Student: The target is an alpha/beta hydrolase fold domain-containing protein from the Terrabacteria group: MRIDVRTDGGRPIYTITPTLSSPVGSVVYAHGGGWVNEIALQHWQLAAQIAAESATVVSLPISPLVPFGTAAEVTERVAALVVENRERYGPTCLAGDSAGGQIGLSTALALRDDGIALPVTVLISPAVDLSWSNPRIPEVQPTDPWLGVPGGQVLSDLWRGDRELTDPVVSPLFGDFAGLGPLTVLTGTRDVLNPDAHLLVAKARAAGVEVAFTEIAGQLHVYPLLPTREGARARRVIVAALREVVRRP

The starting binder is a nanobody: QLQLVESGGGLVQAGGSLRLSCTASGRTIPMGWFRQGPGKEREFVASITYSGSFTNYADSVKGRFTISRDNAKNTLYLQMNSLKSEDTAVYYCAAEEAGLGLLLLYLGKWDYWGKGTRVTVSS

Predicted starting complex, target first:
């Protein structure tokens, strides 16, 4: 693996290039962490695995965090990076976990508005409705040992900046999905974000979007990042989804 | 450090109303009200996010109490209507400084507290 870094708008963009194979495409990975935490070891490990096993150049934009970054600002910059990577590396996908799933899906919608449908967008336990209004959330909250609604509300309120919570740049669930490229969505059931993932899948399919949905009972928030058998299986699903689309002619 | 000063407490008859205020010495992100009744543990009353888009209330006060804030004045309010004798307590303002909330299960990292204002509801 070769890791390079550059600065864009005062923020680092890391690039992981596989050295044992010629890259056949690119992935822009938006890391999670509630828009408040820096990139973690598990994000690096997944990005490295994607680069090696799907033969892709993986770009990791280190986006500004709350209270300094906002959904609209970051969506614009990630969209520009995707366009740049398409020109430089060929087929380019988006991927993101949790808060990075919000960034990824809102970016995919913005690119669709510009006439660009991505080969796939991979969403790992994504945050897609920052209003926290899904009536199923109270049923799930007692089973989620990690995330809490009140903390999520604080972070969402900061991330939206001056936009409405229902603006698709903030809450992509409210977007129009017609013409969007395929989605791969993974979620566990012990996750307060799970009910909105179900709404996402249903809405996208109703709009004609191809959706591969993996739901594993008993799994926690962002289980694909965890060092478990179920996590390792999920990471193979992620790599396979990316590898398949970048190898297409 | 951040200081929080409550005001507006006093004696009121049951069924009456009071409005509490809390002035912060600096910018805050979540703010909230807690109370401690005679012989009881401190309990959550209400909370509000920076923009006011999200509010949370204890079941015992829903429909009777309204939390609000004025960020230009760094001031938090609690409008208390239809007061009951069980609302008698010292009311505390709480805040987290303009800093970094982590992935919180609850709004439980209230780092700053006022000294409180007494509310007595007579029957």
């Amino acid at each position: 693996m070769r890791i390079d870094v550059r600065t864009d708008g005062g923020r680092p963009i890391y690039t992981i290039t596989p050295t044992l194979s010629s890259p056949v495409g690119s992935v822009v990975y938006a890391h999670g962490g509630g828009w408040v935490n820096e990139i973690a070891l598990q994000h690096w490990q997944l990005a490295a695995q994607i680069a090696a096993e799907s033969a892709t150049v993986v770009s990791l934009p280190i986006s500004p965090l709350v209270p300094f970054g906002t959904a609209a600002e970051v969506t614009e910059r990630v969209a520009a990076l995707v366009v740049e990577n398409r020109e430089r590396y060929g087929p380019t996908c988006l991927a993101g976990d949790s808060a990075g799933g919000q960034i990824g899906l809102s970016t995919a919608l913005a690119l669709r508005d510009d006439g660009i449908a991505l080969p796939v967008t991979v969403l790992i336990s994504p945050a897609v409705d920052l209003s926290w209004s899904n009536p199923r959330i109270p049923e799930v909250q007692p089973t989620d040992p990690w995330l809490g609604v009140p903390g999520g509300q604080v972070l969402s309120d900061l991330w939206r900046g001056d936009r409405e919570l229902t603006d698709p740049v903030v809450s992509p669930l409210f977007g129009d999905f017609a013409g969007l490229g395929p989605l791969t969505v993974l979620t566990g059931t012990r996750d307060v974000l799970n009910p909105d993932a179900h709404l996402l899948v249903a809405k996208a399919r109703a709009a004609g979007v191809e959706v591969a949905f993996t739901e594993i009972a008993g799994q926690l928030h962002v289980y694909p990042l965890l060092p478990t058998r179920e996590g390792a299986r999920a990471r193979r699903v992620i790599v396979a989804a990316l590898r398949e689309v970048v190898r297409r002619p | 450090q951040l200081q929080l000063v409550e005001s507006g407490g006093g004696l009121v008859q049951a069924g009456g109303s009071l409005r509490l205020s809390c002035t912060a010495s600096g910018r805050t992100i979540p703010m909230g009200w807690f109370r401690q009744g005679p012989g009881k543990e401190r309990e959550f009353v209400a909370s509000i996010t920076y923009s006011g888009s999200f509010t949370n209330y204890a079941d015992s006060v829903k429909g009777r109490f309204t939390i609000s804030r004025d960020n230009a004045k760094n001031t938090l309010y609690l409008q208390m209507n239809s007061l009951k004798s069980e609302d008698t307590a010292v009311y505390y303002c709480a805040a987290e400084e303009a800093g970094l909330g982590l992935l919180l299960l609850y709004l439980g990292k209230w780092d700053y507290w006022g000294k409180g204002t007494r509310v007595t509801v007579s029957s």

How does it sit?

Tutor: Every structure and outcome here is a computer prediction of binding, with nothing measured. Numbering runs sequentially along each chain, without an antibody scheme.

The binder's T49, Y50 and S51 hydrogen bond to target D157, and its S51 and S53 to target R160. Binder F54 rests against target S131, W132, Q153, D157 and L165, while binder N56 bonds to target Q153. The binder's I29, P30, L103 and L107 meet the target's L158, V154, L147 and P150, respectively. This design is our first baseline.

Student: What do the binder mutations S53G, F54P and G101D do in the first round?

Tutor: They make binding less likely, by the model. No reliable pose emerges, so the explanation is inference. Glycine lacks the hydroxyl that can bond to target R160, and proline cannot cover the surface that the aromatic ring did. Binder G101 only grazed target V36.

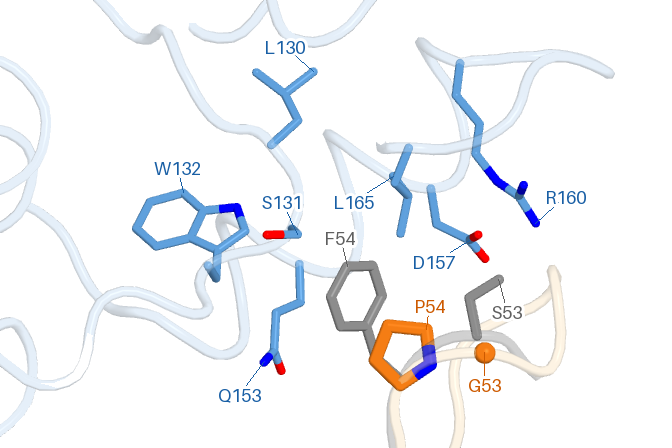
F54P and S53G are overlaid on the baseline pose near target W132, D157 and R160, with old side chains gray, new ones orange and target residues blue. These views use one predicted model apiece and draw its polar contacts as dashes; some don't hold up in repeat predictions, and the text doesn't count them.

Student: How about Y50W, L103F and L107P?

Tutor: This variant is also less likely to bind, and the model cannot place it confidently. The original residues contacted target D157, L147 and P150, respectively. Proline might distort the binder's loop, but the three effects cannot be separated.

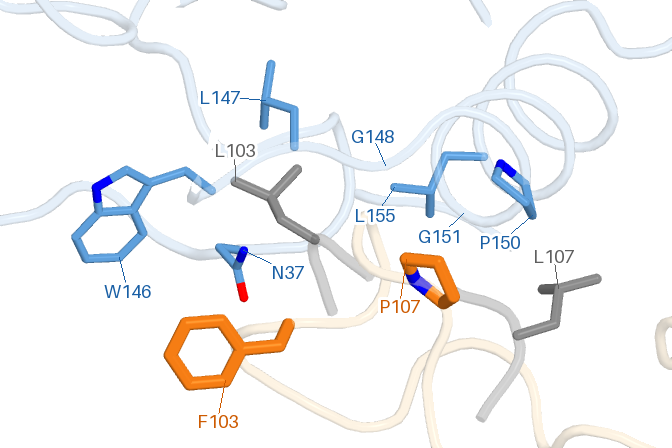
L103F and L107P appear near target L147, P150 and G151.

Student: And A98L, L100K and L102Y?

Tutor: The model finds binding far more likely, and all three enter the baseline. Binder A98 had no stable contact, whereas leucine reaches target V66 and L158, plausibly burying more nonpolar surface. Binder L107 also gains target V154. Position 100 stays marginal and 102 loses its light contacts, so L98 is the most visible explanation, though it is not isolated.

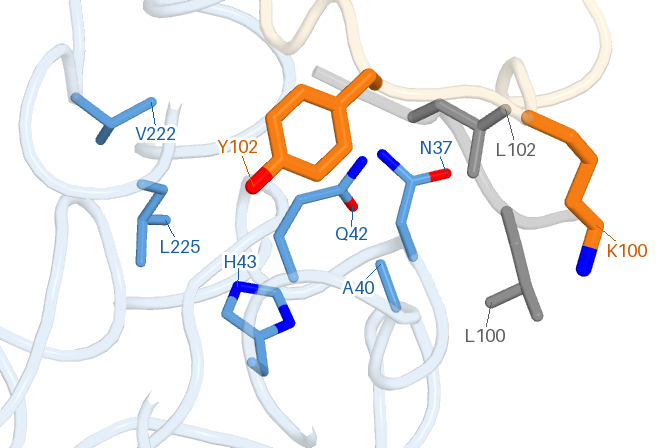
L102Y and L100K are shown near target N37, Q42 and H43, with the old binder overlaid on the new pose.

Student: What happens with Y50R, S51G and S53F?

Tutor: Predicted binding becomes far less likely, with no dependable pose. The two serines bonded to target R160, and binder S51 also to target D157. Neither replacement has a hydroxyl, but arginine at 50 could equally be responsible.

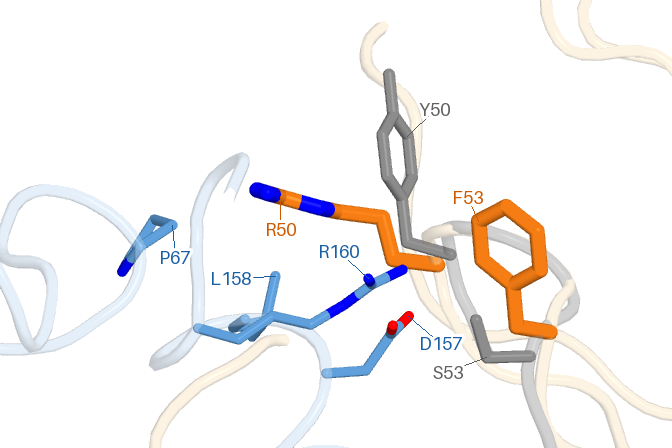
S53F and Y50R are overlaid on the baseline pose beside target D157, L158 and R160.

Student: What if Y50R comes with K100P and Y102I?

Tutor: Again the model rates binding much less likely and settles on no pose. Binder K100 and Y102 had little or no contact, while Y50's backbone bonded to target D157. Appearing in both rounds makes Y50R a suspect, although proline could also reshape its own loop.

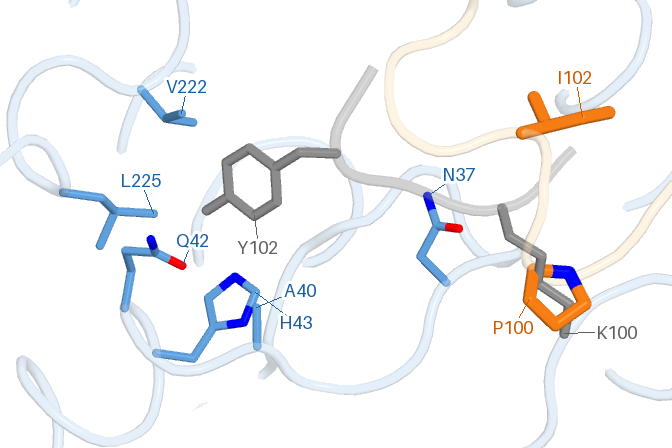
Y102I and K100P are laid onto the baseline pose near target N37, Q42 and H43.

Student: What about S53K, N56L and G101N?

Tutor: That design is far less likely to bind, by the model, and its placement is uncertain. Binder N56 touched target P150 and hydrogen bonded to target Q153, a bond leucine's side chain cannot make. Lysine may also be repelled by target R160, the serine's former partner.

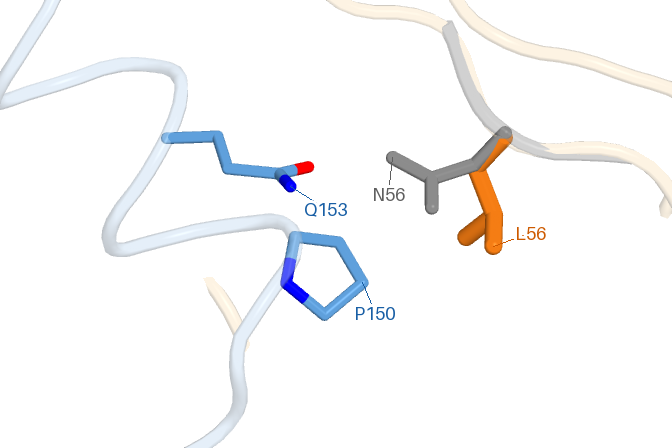
N56L is overlaid on the baseline pose beside target P150 and Q153.

Student: How do L98V and G101K fare?

Tutor: They lower the predicted chance of binding. The shorter valine loses target V66 and L158, and binder L107 loses target V154, though binder S53 gains a bond to target D157. Position 101 makes no lasting contact either way. This suggests that reach matters at 98.

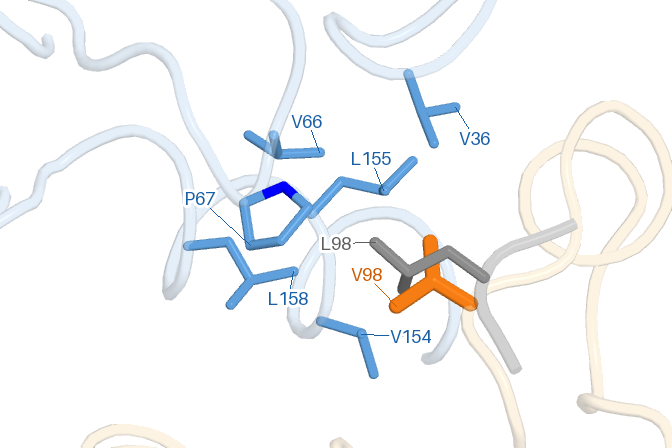
L98V is shown with target V36, V66 and L158.

Student: And F54Y, K100T and L105Y?

Tutor: Binding is much less likely in the model, which offers no trustworthy pose. Binder L105 lay against target L147 and shared a backbone hydrogen bond with target G151, while binder F54 sat by target W132 and L165. Bulkier, more polar tyrosines may fit either spot poorly.

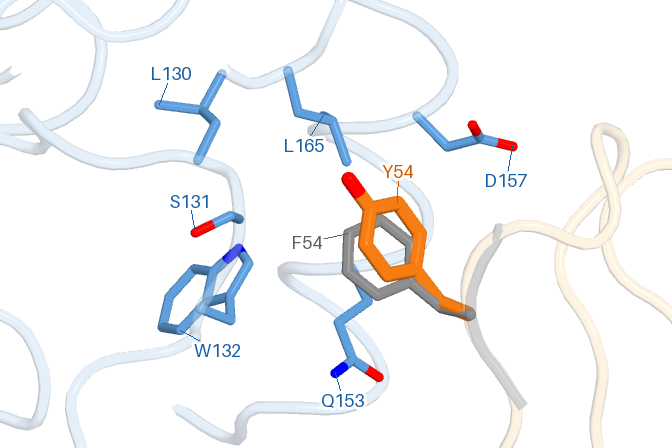
F54Y is laid onto the baseline pose among target S131, W132, Q153 and L165.

Student: What comes of P30I, Y102A and L103M?

Tutor: The variant is predicted to be far less likely to bind. Position 30 keeps target V154, alanine gains target L155, and 103 remains peripheral. Binder N56 loses its bond to target Q153 while S53 gains one to target D157. These contacts do not explain so large a drop.

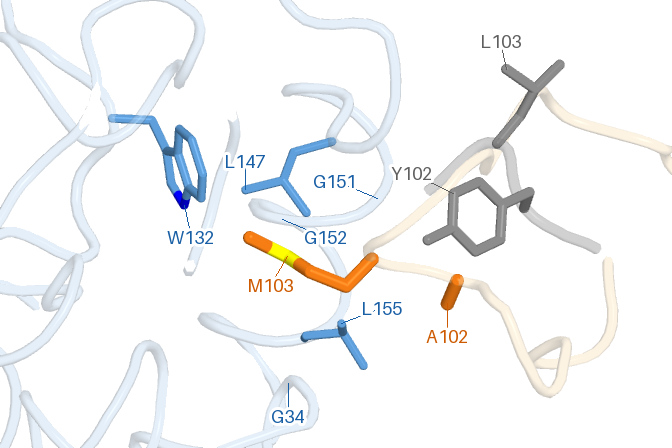
L103M and Y102A appear near target L147 and L155, with the old binder overlaid on the new pose.

Student: How about S51L, L103F and L104T?

Tutor: Together they make binding more likely, by the model, and are carried forward. Binder L103 only brushed the target, but phenylalanine nestles among target W132, L147, G151, G152 and L155, with a backbone bond to G148. Binder L51 bonds through backbone to target D157 and R160 and reaches G161, so serine seems dispensable there. Binder G52 and S53 add backbone bonds to target D157.

These gains apparently outweigh threonine's lighter touch on target L147 and the loss of binder N56's bond and L107's contact with target V154. L103F also appeared in the second round, so a combination's outcome need not hold for each member.

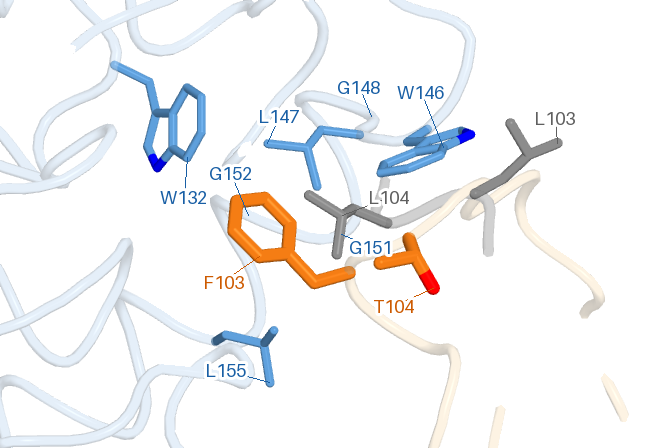
L103F and L104T are shown near target W132, L147 and G148, with the old binder overlaid on the new pose.

Student: What do Y50T, G52D and Y106R do?

Tutor: They leave binding far less likely, with no clear pose in the model. Binder Y50 and G52 both made backbone bonds to target D157, which could repel an incoming aspartate. The mutations also remove the rings at 50 and 106, positions that met target L158, P150 and G151.

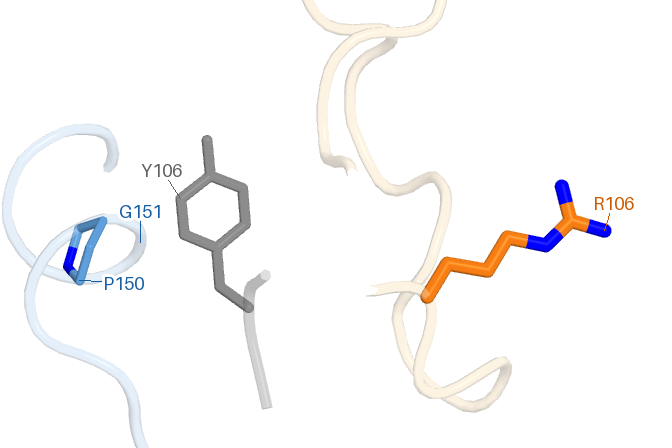
Y106R is overlaid on the baseline pose beside target P150 and G151.

Student: And P30L with F103I?

Tutor: This pair is more likely to bind, by the model, and becomes the baseline. Leucine retains the contact with target V154. Isoleucine keeps target L147 and trades the ring's other contacts for target G33 and G34. Backbone bonds to target G148 and N37 disappear, so the contacts give no clear reason for the gain, and neither mutation can take sole credit.

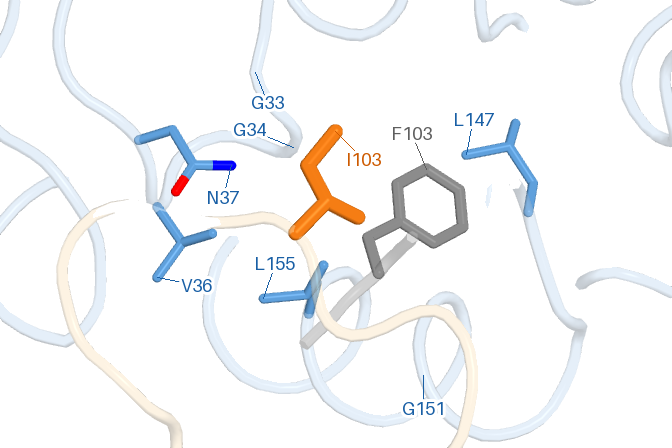
F103I is shown with target G33, G34 and L147.

Student: What about R27F, F54Y and Y102G?

Tutor: The modelled likelihood of binding falls sharply. Binder F27 gains target P67, and position 102 keeps its backbone bond to target N37. However, tyrosine at 54 loses target S131 and L165, and nearby binder L51 and S53 lose backbone bonds to target R160 and D157. The added hydroxyl may displace this loop, consistent with the earlier F54Y round.

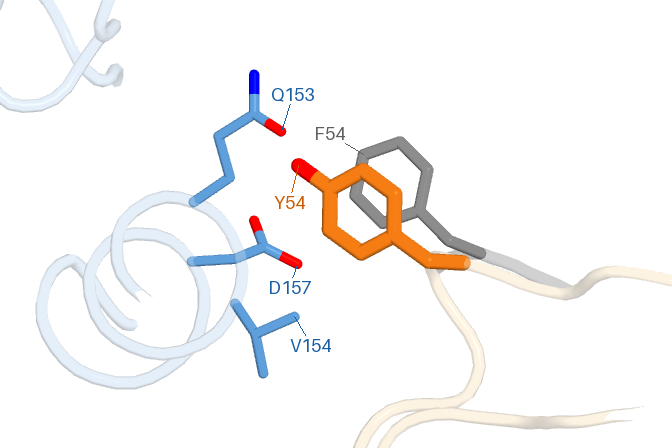
F54Y appears by target Q153, V154 and D157, with the old binder overlaid on the new pose.

Student: What happens with F54L and G101A?

Tutor: Binding is far less likely, by the model, and no pose is convincing. Leucine stays hydrophobic but may not span target S131, Q153, D157 and L165 as the flat ring did. Binder G101 only skimmed target N37, though its flexibility could matter too.

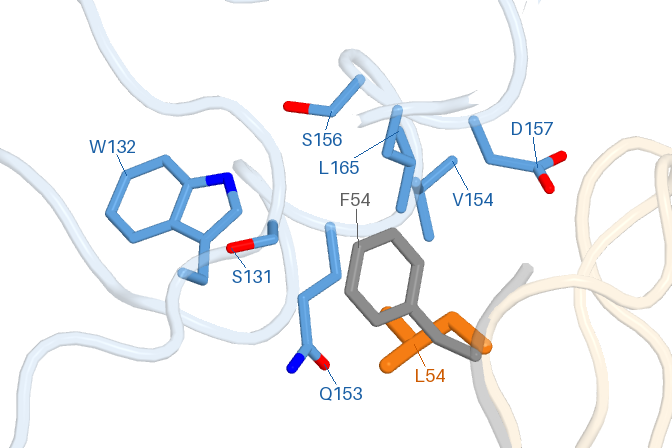
F54L is laid onto the baseline pose among target S131, Q153, D157 and L165.

Student: And Y50G, L51E and I103Y?

Tutor: The model makes this one much less likely to bind. Glycine keeps the backbone bond to target D157 but loses L158. Glutamate loses target R160 and G161 and puts a negative charge beside D157. Tyrosine gives up target G33, G34 and L147, merely grazing N37. Lost packing and charge repulsion are both plausible causes.

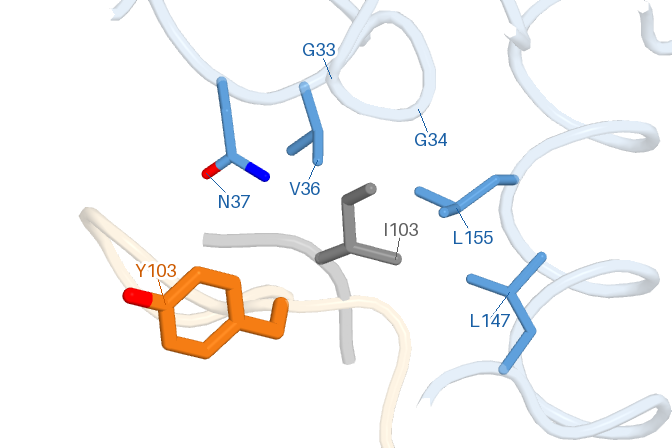
I103Y is shown with target G33, G34, N37 and L147.

Student: Which design comes out best overall?

Tutor: The one carrying P30L, S51L, A98L, L100K, L102Y, L103I and L104T. By the model it is far more likely to bind than the start, and its interface is confidently predicted.

Its sequence is: QLQLVESGGGLVQAGGSLRLSCTASGRTILMGWFRQGPGKEREFVASITYLGSFTNYADSVKGRFTISRDNAKNTLYLQMNSLKSEDTAVYYCAAEELGKGYITLYLGKWDYWGKGTRVTVSS

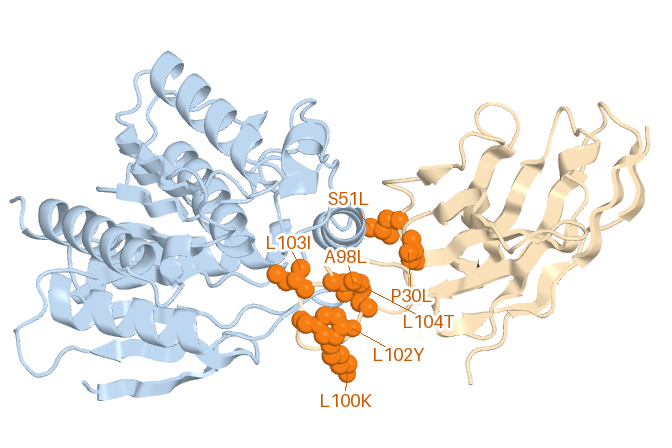
The whole final complex shows the target in pale blue and the binder in pale orange, with side chains that differ from the start as orange spheres.

Student: So what does this target want from a binder?

Tutor: The predictions favor a loop at binder positions 49 to 53 that surrounds target D157 with hydrogen bonds, many through backbone, and also engages target R160. In the best design that means T49, Y50, L51, G52 and S53, followed by phenylalanine at 54 reaching target S131 and L165.

Around that loop they favor aliphatic side chains: binder I29 and L98 against target L158, L30 against target V154, I103 and L105 against target L147, and L107 against target P150.

They disfavor variants with charged residues at 50 to 53, a replacement for F54, a shorter side chain at 98, or proline at 100 or 107. Because every round combines mutations, each of these preferences remains an inference.